User: The target is NAD(P)H-quinone oxidoreductase subunit M from Synechococcus sp.

Target sequence: MAETLLKSTTRHIRLFTARVENGDLVPDPEQLTLDLDPDNEFLWTEGTVTTIQTRFRDLVESYAGQPLNDYNLRRIGTELEGSIRELLQAGSLTYNPDCRVMNYSMGLPRTPELL

Starting antibody Fv: VH: EVQLVQSGAEVKKPGESLKISCKGSGYSITVYPIGWVRQMPGKGLEWMGMILMQENAIRYSPSFQGQVTISADKSITTAYLQWSSLKASDTAMYYCARLQGFGLGSGLSPWGQGTLVTVSS VL: DIVMTQTPLSSPVTLGQPASISCRSSQSLLLSDGDSDLSWLQQRPGQPPRLLIYKASNRASGVPDRFSGSGAGTDFTLKISRVEAEDVGVYYCMQTLQLPYTFGGGTKVEIK

Modelled complex:
């Protein structure tokens, strides 16, 4: 019986209890995979990606010893939405003008490896 | 642990320039906003603005836009607040504080110890 | 700008008795997840401010459980269940929902 993949989705953040192998999500209760801005709503720079990835790592580390359950995944996703809001407020993150015209594909997810 | 250490107290005359510093230590300090907060003698707290060092992204409160300059040197994890021409009304305690990292929610933590700036004619 | 209004301005209390501080925002501080982006800070005499409560009701690390926060949206309360001598100082509410971030005017807690 396959291990259940937990998923949490907020406006711009999808989180999975999974690892990535050969481009596929493989359930893993010990790892958390981030799908950042799956609708490609924003223009990301190397700097803004680094900021989110670093904050994500710190955030997951702060949950050390706690279960990766639905409640905690939602809390993590909500905090990352706060980070996106801060980057928008600071002006370092801007909206992608082509988001709604891209009927065929959204931007590729950014999936940093966890712990 | 994350710590913010500010430069020492300053005694200045009106018209002089000044640059005070806030050095962060601990992991990942450059990816969290560092804010500046003014406290005039006997008064409350006022948000002045913030900087995200990683992006060199700076935002000023409207009341302080054009009055001060916020900057940073991310290579030494240090934020700065500076005046080109001090006024007596700039006499205050100035704090830096980090917008709290993830896992703990929003709010300002930690705070620097403060830098007292005295501008007397 | 979101205006933060604190009451009372001063709260003299007897040692061991409760204190209650109110904060009201001119706009809702609700986030889409149902949390409110409201913090409480303590400033002891001669010291920098210290985070007590974040997101209306969560105690920061190292904060005694006699401090509790409640409320949502526009109305918030900080309670100290039994005031101790070390609790003397000024307490501020702060919103971090939108720039510029704004503070309440402060409430001085003192022992009478």
């Amino acid at each position: 019986m396959a291990e259940t993949l937990l998923k949490s989705t907020t406006r711009h953040i999808r989180l999975f209890t999974a690892r990535v192998e050969n481009g596929d999500l493989v359930p893993d209760p010990e790892q958390l995979t981030l799908d950042l801005d799956p609708d490609n709503e924003f223009l990301w720079t190397e700097g803004t990606v680094t900021t989110i990835q670093t904050r994500f790592r710190d955030l997951v580390e702060s949950y050390a010893g706690q279960p990766l359950n639905d409640y905690n995944l939602r809390r993590i996703g909500t905090e990352l939405e706060g980070s996106i809001r801060e980057l928008l407020q600071a002006g370092s993150l801007t909206y992608n003008p082509d988001c709604r015209v891209m009927n065929y594909s959204m931007g590729l997810p950014r999936t940093p490896e966890l712990l | 642990e994350v710590q913010l250490v500010q430069s020492g107290a300053e005694v200045k005359k009106p018209g002089e320039s000044l640059k005070i510093s806030c050095k962060g230590s601990g992991y990942s300090i450059t990816v969290y906003p560092i804010g500046w907060v003014r406290q005039m003698p006997g008064k409350g707290l006022e948000w002045m603005g913030m900087i995200l060092m990683q992006e060199n992204a700076i935002r000023y409160s409207p009341s302080f836009q054009g009055q001060v300059t916020i900057s940073a040197d991310k290579s030494i994890t240090t934020a700065y607040l500076q005046w080109s021409s001090l006024k007596a009304s700039d006499t205050a305690m100035y704090y830096c504080a980090r917008l709290q990292g993830f896992g703990l929610g929003s709010g300002l933590s930690p705070w620097g110890q403060g830098t007292l700036v005295t501008v007397s004619s | 700008d979101i205006v933060m209004t604190q009451t009372p301005l001063s709260s003299p209390v007897t040692l061991g008795q409760p204190a209650s501080i109110s904060c009201r925002s001119s706009q809702s501080l609700l986030l889409s997840d149902g949390d409110s982006d409201l913090s409480w800070l303590q400033q002891r005499p001669g010291q920098p401010p210290r985070l007590l409560i974040y997101k209306a009701s969560n105690r920061a690390s190292g904060v005694p459980d006699r401090f509790s926060g409640s409320g949502a949206g526009t109305d918030f309360t900080l309670k100290i269940s039994r005031v101790e001598a070390e609790d003397v100082g000024v307490y501020y509410c702060m919103q971090t929902l939108q720039l510029p971030y704004t503070f309440g005017g402060g409430t001085k807690v003192e022992i009478k």

All structures and effects on binding here are computed, and none has been tested by experiment.

Numbering each chain sequentially, what do VH V31I and VH G103F do?

Model: They are predicted to weaken binding greatly. VH V31 in CDR-H1 rests against target T51 and T54, while VH G103 in CDR-H3 grazes target L59, E79 and their neighbors. Larger side chains may not fit, but the new design has no reliable pose to show which replacement matters.

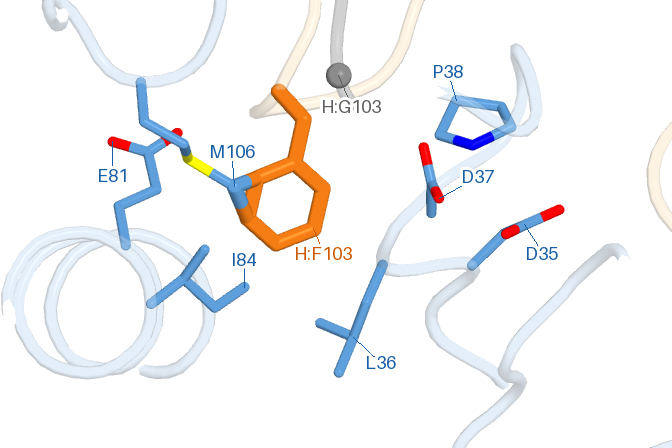
VH G103F near target D35, L36 and E81, with the old binder overlaid on the new pose (old side chain gray, new orange, target blue). Here and below, any dashes link polar atoms that lie close in one sampled model; some don't hold up in repeat predictions, and the text doesn't count them.

User: What about VH V31N with VL L97Q?

Model: This design comes out behind the start in the prediction. VL Q97 adds hydrogen bonding to target R85, but VH N31 loses valine's contact with target T51. That threonine's methyl group may prefer a small nonpolar neighbor.

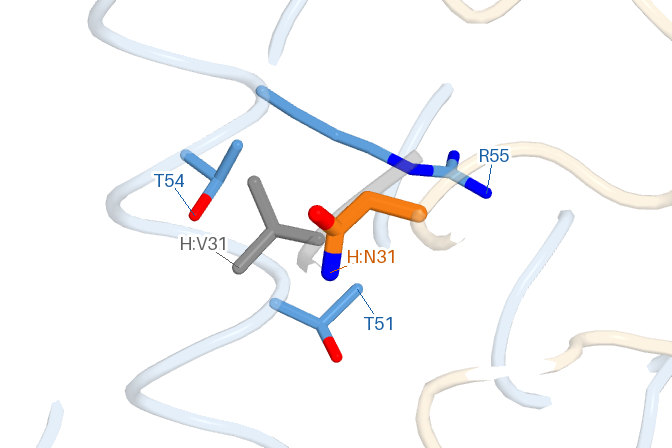
VH V31N beside target T51, T54 and R55.

User: And VH Y32K with VH R59T?

Model: A far weaker binder is expected, with no dependable pose. VH Y32 lies against target R55 and hydrogen-bonds to target D58, while VH R59 in CDR-H2 reaches the target backbone at Q89 and A90. Lysine may repel the target's arginine, and threonine is probably too short to reach that backbone.

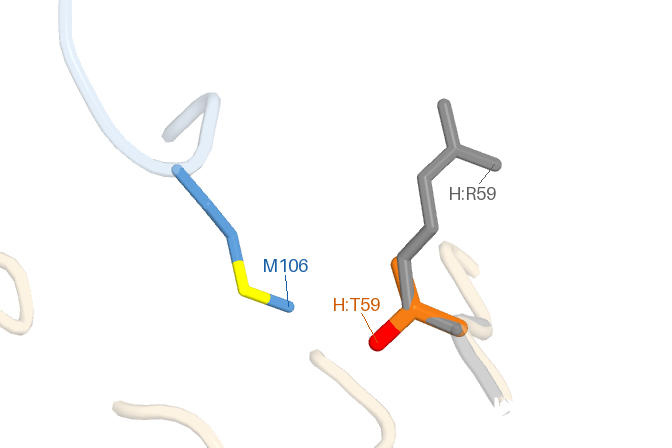
VH R59T near target M106, with the old binder overlaid on the new pose.

User: How do VH E55I and VH G103F fare?

Model: They are predicted to diminish binding, and the pose is uncertain. VH E55 in CDR-H2 hydrogen-bonds to the backbone of target T48, which an isoleucine side chain cannot do. The added phenylalanine may also contribute.

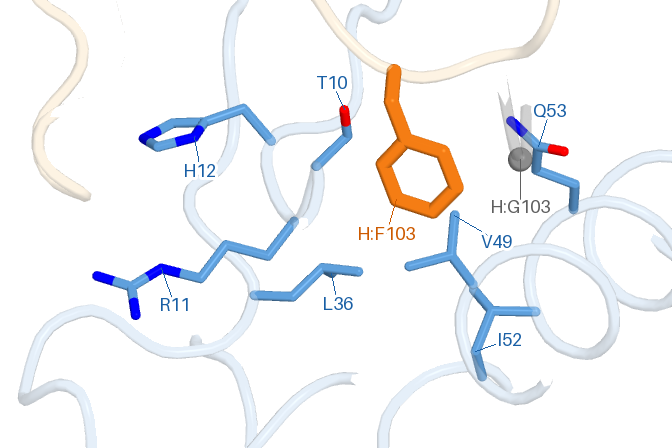
VH G103F near target R11, H12 and I52, with the old binder overlaid on the new pose.

User: What happens with VH Y32N and VL K55H?

Model: The design falls far behind in the prediction and cannot be placed confidently. It gives up the ring against target R55 and the CDR-L2 lysine that forms a salt bridge with target E79. A short amide and a mostly neutral histidine are probably poor substitutes.

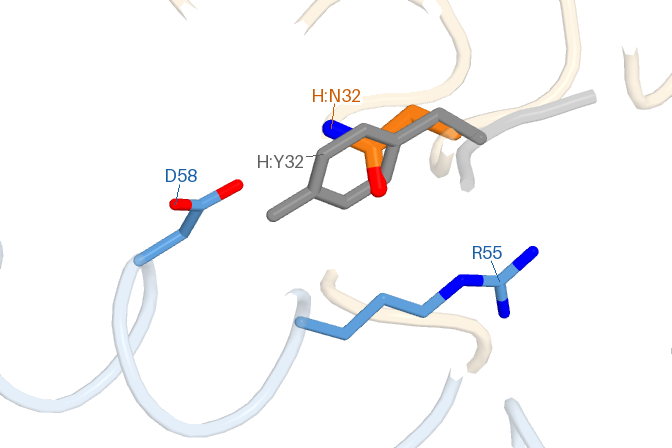
VH Y32N beside target R55 and D58.

User: And VH A57L with VL L99Q?

Model: Predicted binding weakens sharply, again without a trustworthy pose. VH A57 sits against target A90, and VL L99 against target Q89. Leucine may crowd the first contact, while glutamine makes the second more polar.

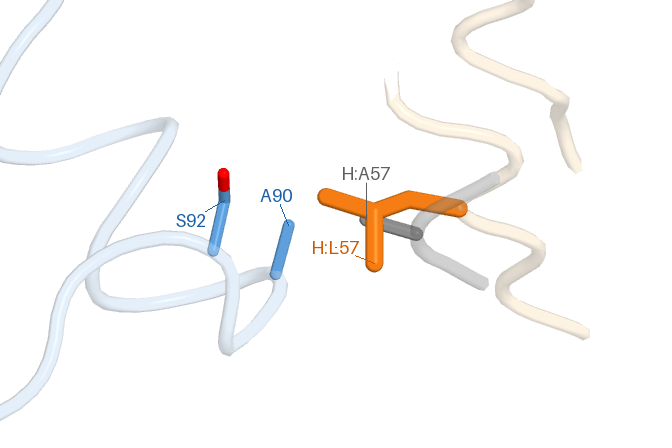
VH A57L beside target A90 and S92.

User: What do VH Y27H and VH S28Y do?

Model: They are predicted to strengthen binding, making this the best design so far. VH S28 only hydrogen-bonds to target D58, whereas tyrosine lies along the target helix at T54, R57, D58 and E61, hydrogen-bonding to the last. That broader contact likely explains the gain, since neither residue at VH 27 touches the target steadily.

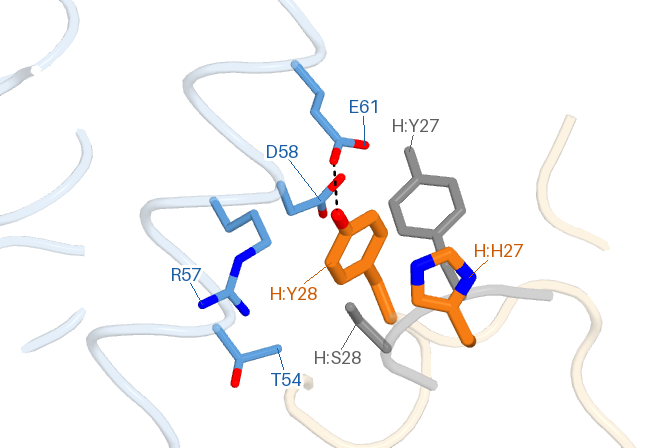
VH S28Y and Y27H with target T54, R57, D58 and E61.

User: Building on that, what about VH Y28S and VH G101F?

Model: This probably comes out behind in the prediction, so neither replacement is kept. VH F101 gains contact with target R55 and E86, but that may not repay the loss of the tyrosine along the helix.

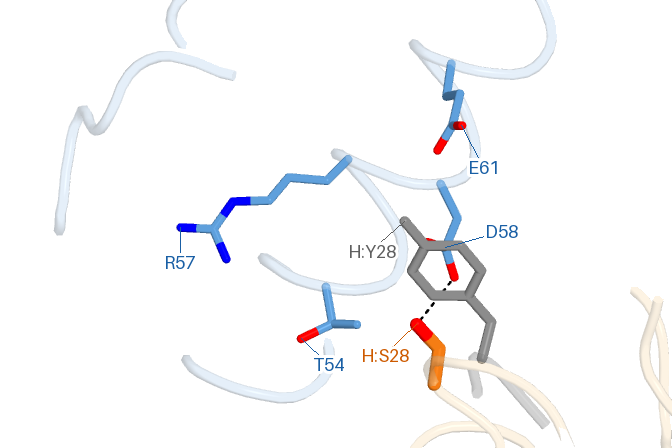
VH Y28S beside target T54, R57, D58 and E61.

User: How about VH L99N with VH F102H?

Model: These CDR-H3 replacements are predicted to boost binding, and both carry forward. VH N99 largely loses leucine's contact with target E86. VH H102 trades contacts with target L59 and E79 for target D58 and S62, hydrogen-bonding to the aspartate. A polar ring may suit this patch, though neither replacement is tested alone.

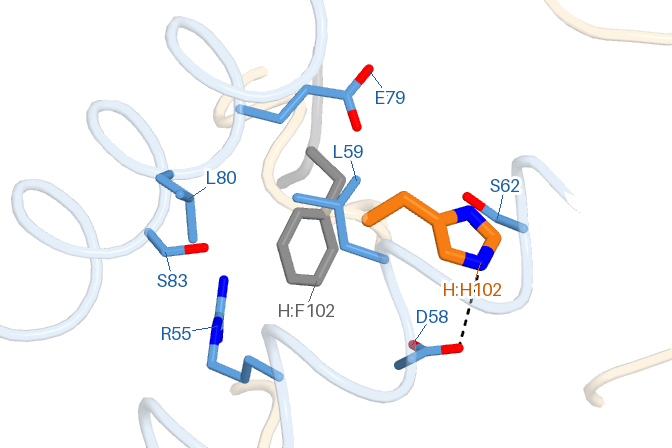
VH F102H among target D58, L59, S62 and E79.

User: And VH Y28S with VH G105R?

Model: This is expected to be a weaker binder than the best design so far. The tyrosine's packing disappears, as does the backbone hydrogen bond from VH G105 to target E86. The arginine merely brushes target S62 and E79, forming no salt bridge.

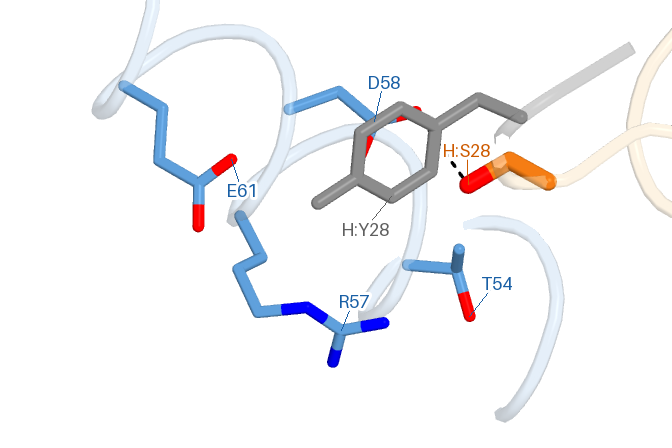
VH Y28S with target T54, R57, D58 and E61.

User: What about VL T96Y and VL Y101H?

Model: Predicted binding is about unchanged, and neither is kept. VL 96 in CDR-L3 hydrogen-bonds to target Q89 through its backbone with either side chain. VL H101 loses tyrosine's hydrogen bond to that glutamine, perhaps offset by new contacts such as VH Q100 against target E86.

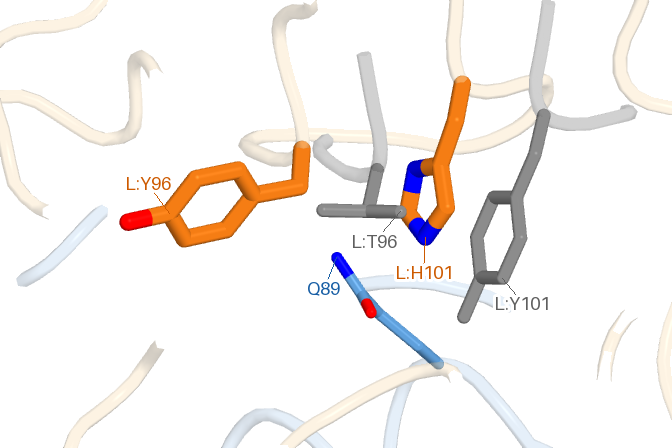
VL T96Y and Y101H beside target Q89.

User: What follows from VH Y28S and VH H102F?

Model: The pair is predicted to diminish binding. VH F102 touches target D58, L59 and E79, but its ring cannot make histidine's hydrogen bond to the aspartate. VH 28 also loses its helix packing, so either replacement could be responsible.

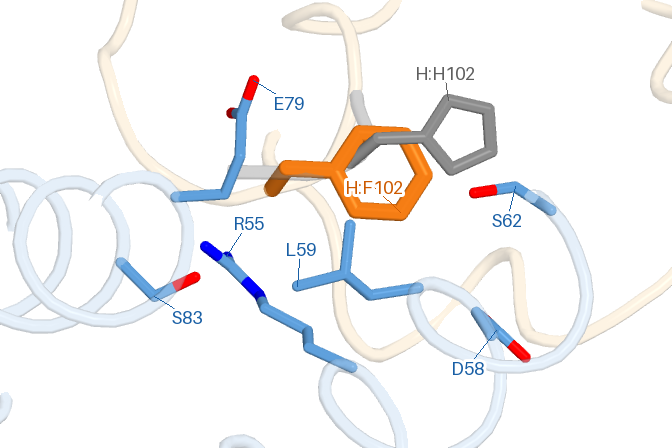
VH H102F among target D58, L59, S62 and E79.

User: And VH L52H with VH L104R?

Model: The prediction puts this far behind, with no settled pose. VH L52 rests on target A90 and VH L104 on target E79. Nonpolar packing may matter at these sites, even beside a glutamate that might seem to invite arginine.

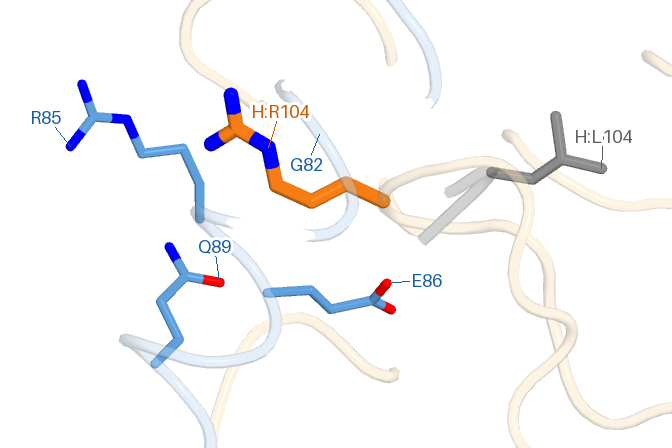
VH L104R near target G82, R85 and E86, with the old binder overlaid on the new pose.

User: How do VH E55L and VH A57L fare?

Model: A much weaker binder is expected. VH L55 still touches target G47 and T48 but loses glutamate's hydrogen bonds to target T48, T51 and S92. Contact between VH L57 and target A90 apparently cannot compensate for leaving this hydroxyl-rich patch without its polar partner.

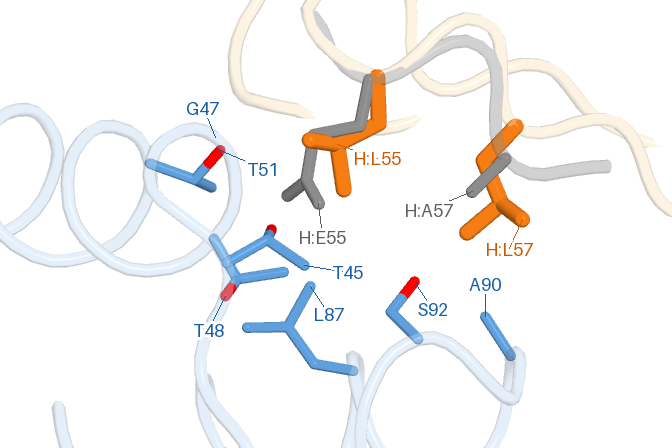
VH E55L and A57L with target T48, T51, A90 and S92.

User: What about VH H27K and VH G101F?

Model: This comes out slightly ahead in the prediction and becomes the best design so far. VH K27 forms a salt bridge with target E61, and VH F101 lies against target R55 and E86, this time with VH Y28 retained. Either the charge pairing or the added packing could help.

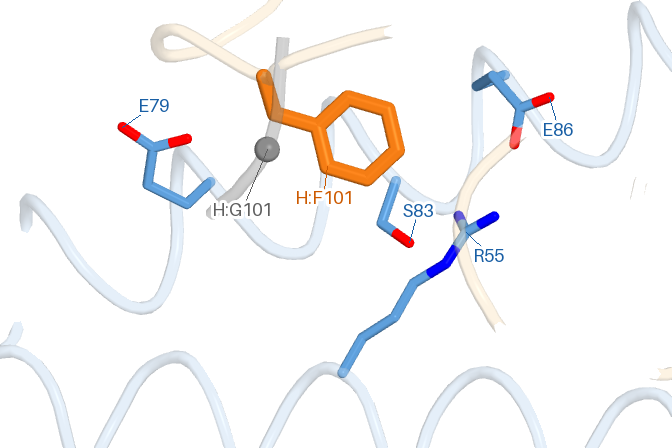
VH G101F among target R55, E79, S83 and E86.

User: From there, what do VH Y28S and VH I29L do?

Model: They are predicted to weaken binding. VH 29 makes no lasting target contact either way, while VH S28 offers only a hydrogen bond to target D58. Losing the ring is the likelier cause.

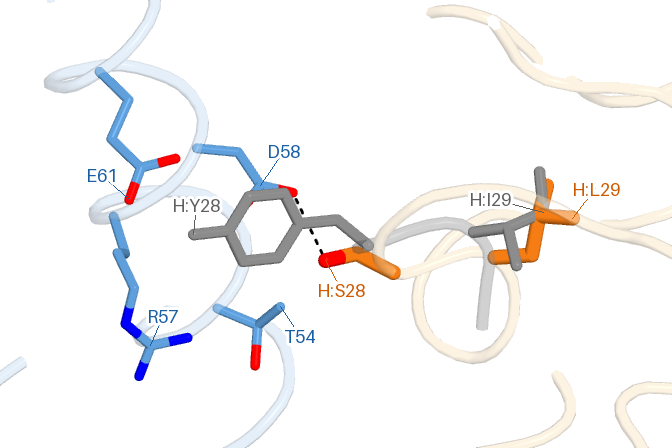
VH Y28S and I29L with target T54, R57, D58 and E61.

User: And VH Y28S with VH H102F in this background?

Model: Predicted binding diminishes greatly. The tyrosine's contacts vanish, along with hydrogen bonds from VH E55 to target T48 and VH R59 to target Q89. Yet VH H102 only grazes target E79 here, while phenylalanine meets target D58, L59 and S62, so the contacts do not fully explain the size of the loss.

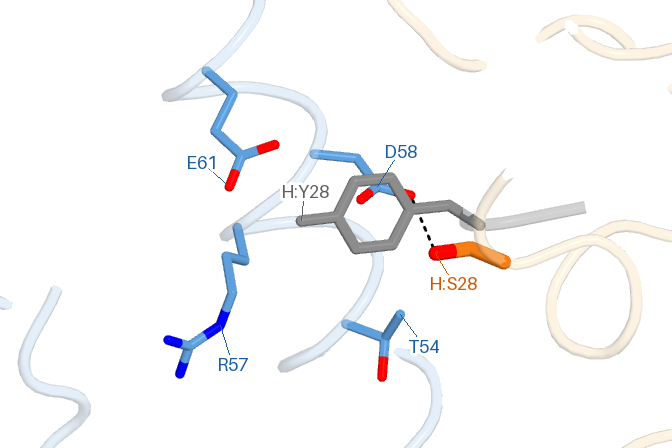
VH Y28S near target T54, R57, D58 and E61.

User: Which design is best overall, and what does this target want?

Model: The best carries VH Y27K, S28Y, L99N, G101F and F102H, with VL unchanged. It is expected to be a far stronger binder than the start, and its modeled interface is moderately confident.

Final sequence: VH: EVQLVQSGAEVKKPGESLKISCKGSGKYITVYPIGWVRQMPGKGLEWMGMILMQENAIRYSPSFQGQVTISADKSITTAYLQWSSLKASDTAMYYCARNQFHGLGSGLSPWGQGTLVTVSS VL: DIVMTQTPLSSPVTLGQPASISCRSSQSLLLSDGDSDLSWLQQRPGQPPRLLIYKASNRASGVPDRFSGSGAGTDFTLKISRVEAEDVGVYYCMQTLQLPYTFGGGTKVEIK

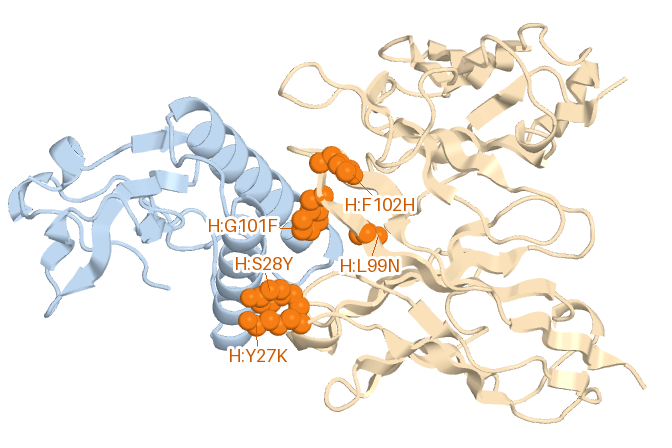
The final complex, target pale blue and binder pale orange, with side chains that differ from the start as orange spheres.

The predictions favor tyrosines at VH 28 and 32 along the target helix from T54 to E61, with compact valine at VH 31. They also favor VH E55 as a polar partner for target T48, T51 and S92, and VH R59 reaching the backbone of target Q89. VH N99 with H102 is supported only as a pair, as is the smaller gain from VH K27 with F101. On the target helix from E79 to A90, the model has VH L104 and VL L99 supplying packing, and VL D37 pairing with target R85.

The predictions disfavor serine at VH 28, nonpolar residues at VH 55, added bulk at VH 57 or 103, and polar replacements for the leucines at VH 52, VH 104 and VL 99. Because every replacement comes paired with another, these individual preferences remain inferences.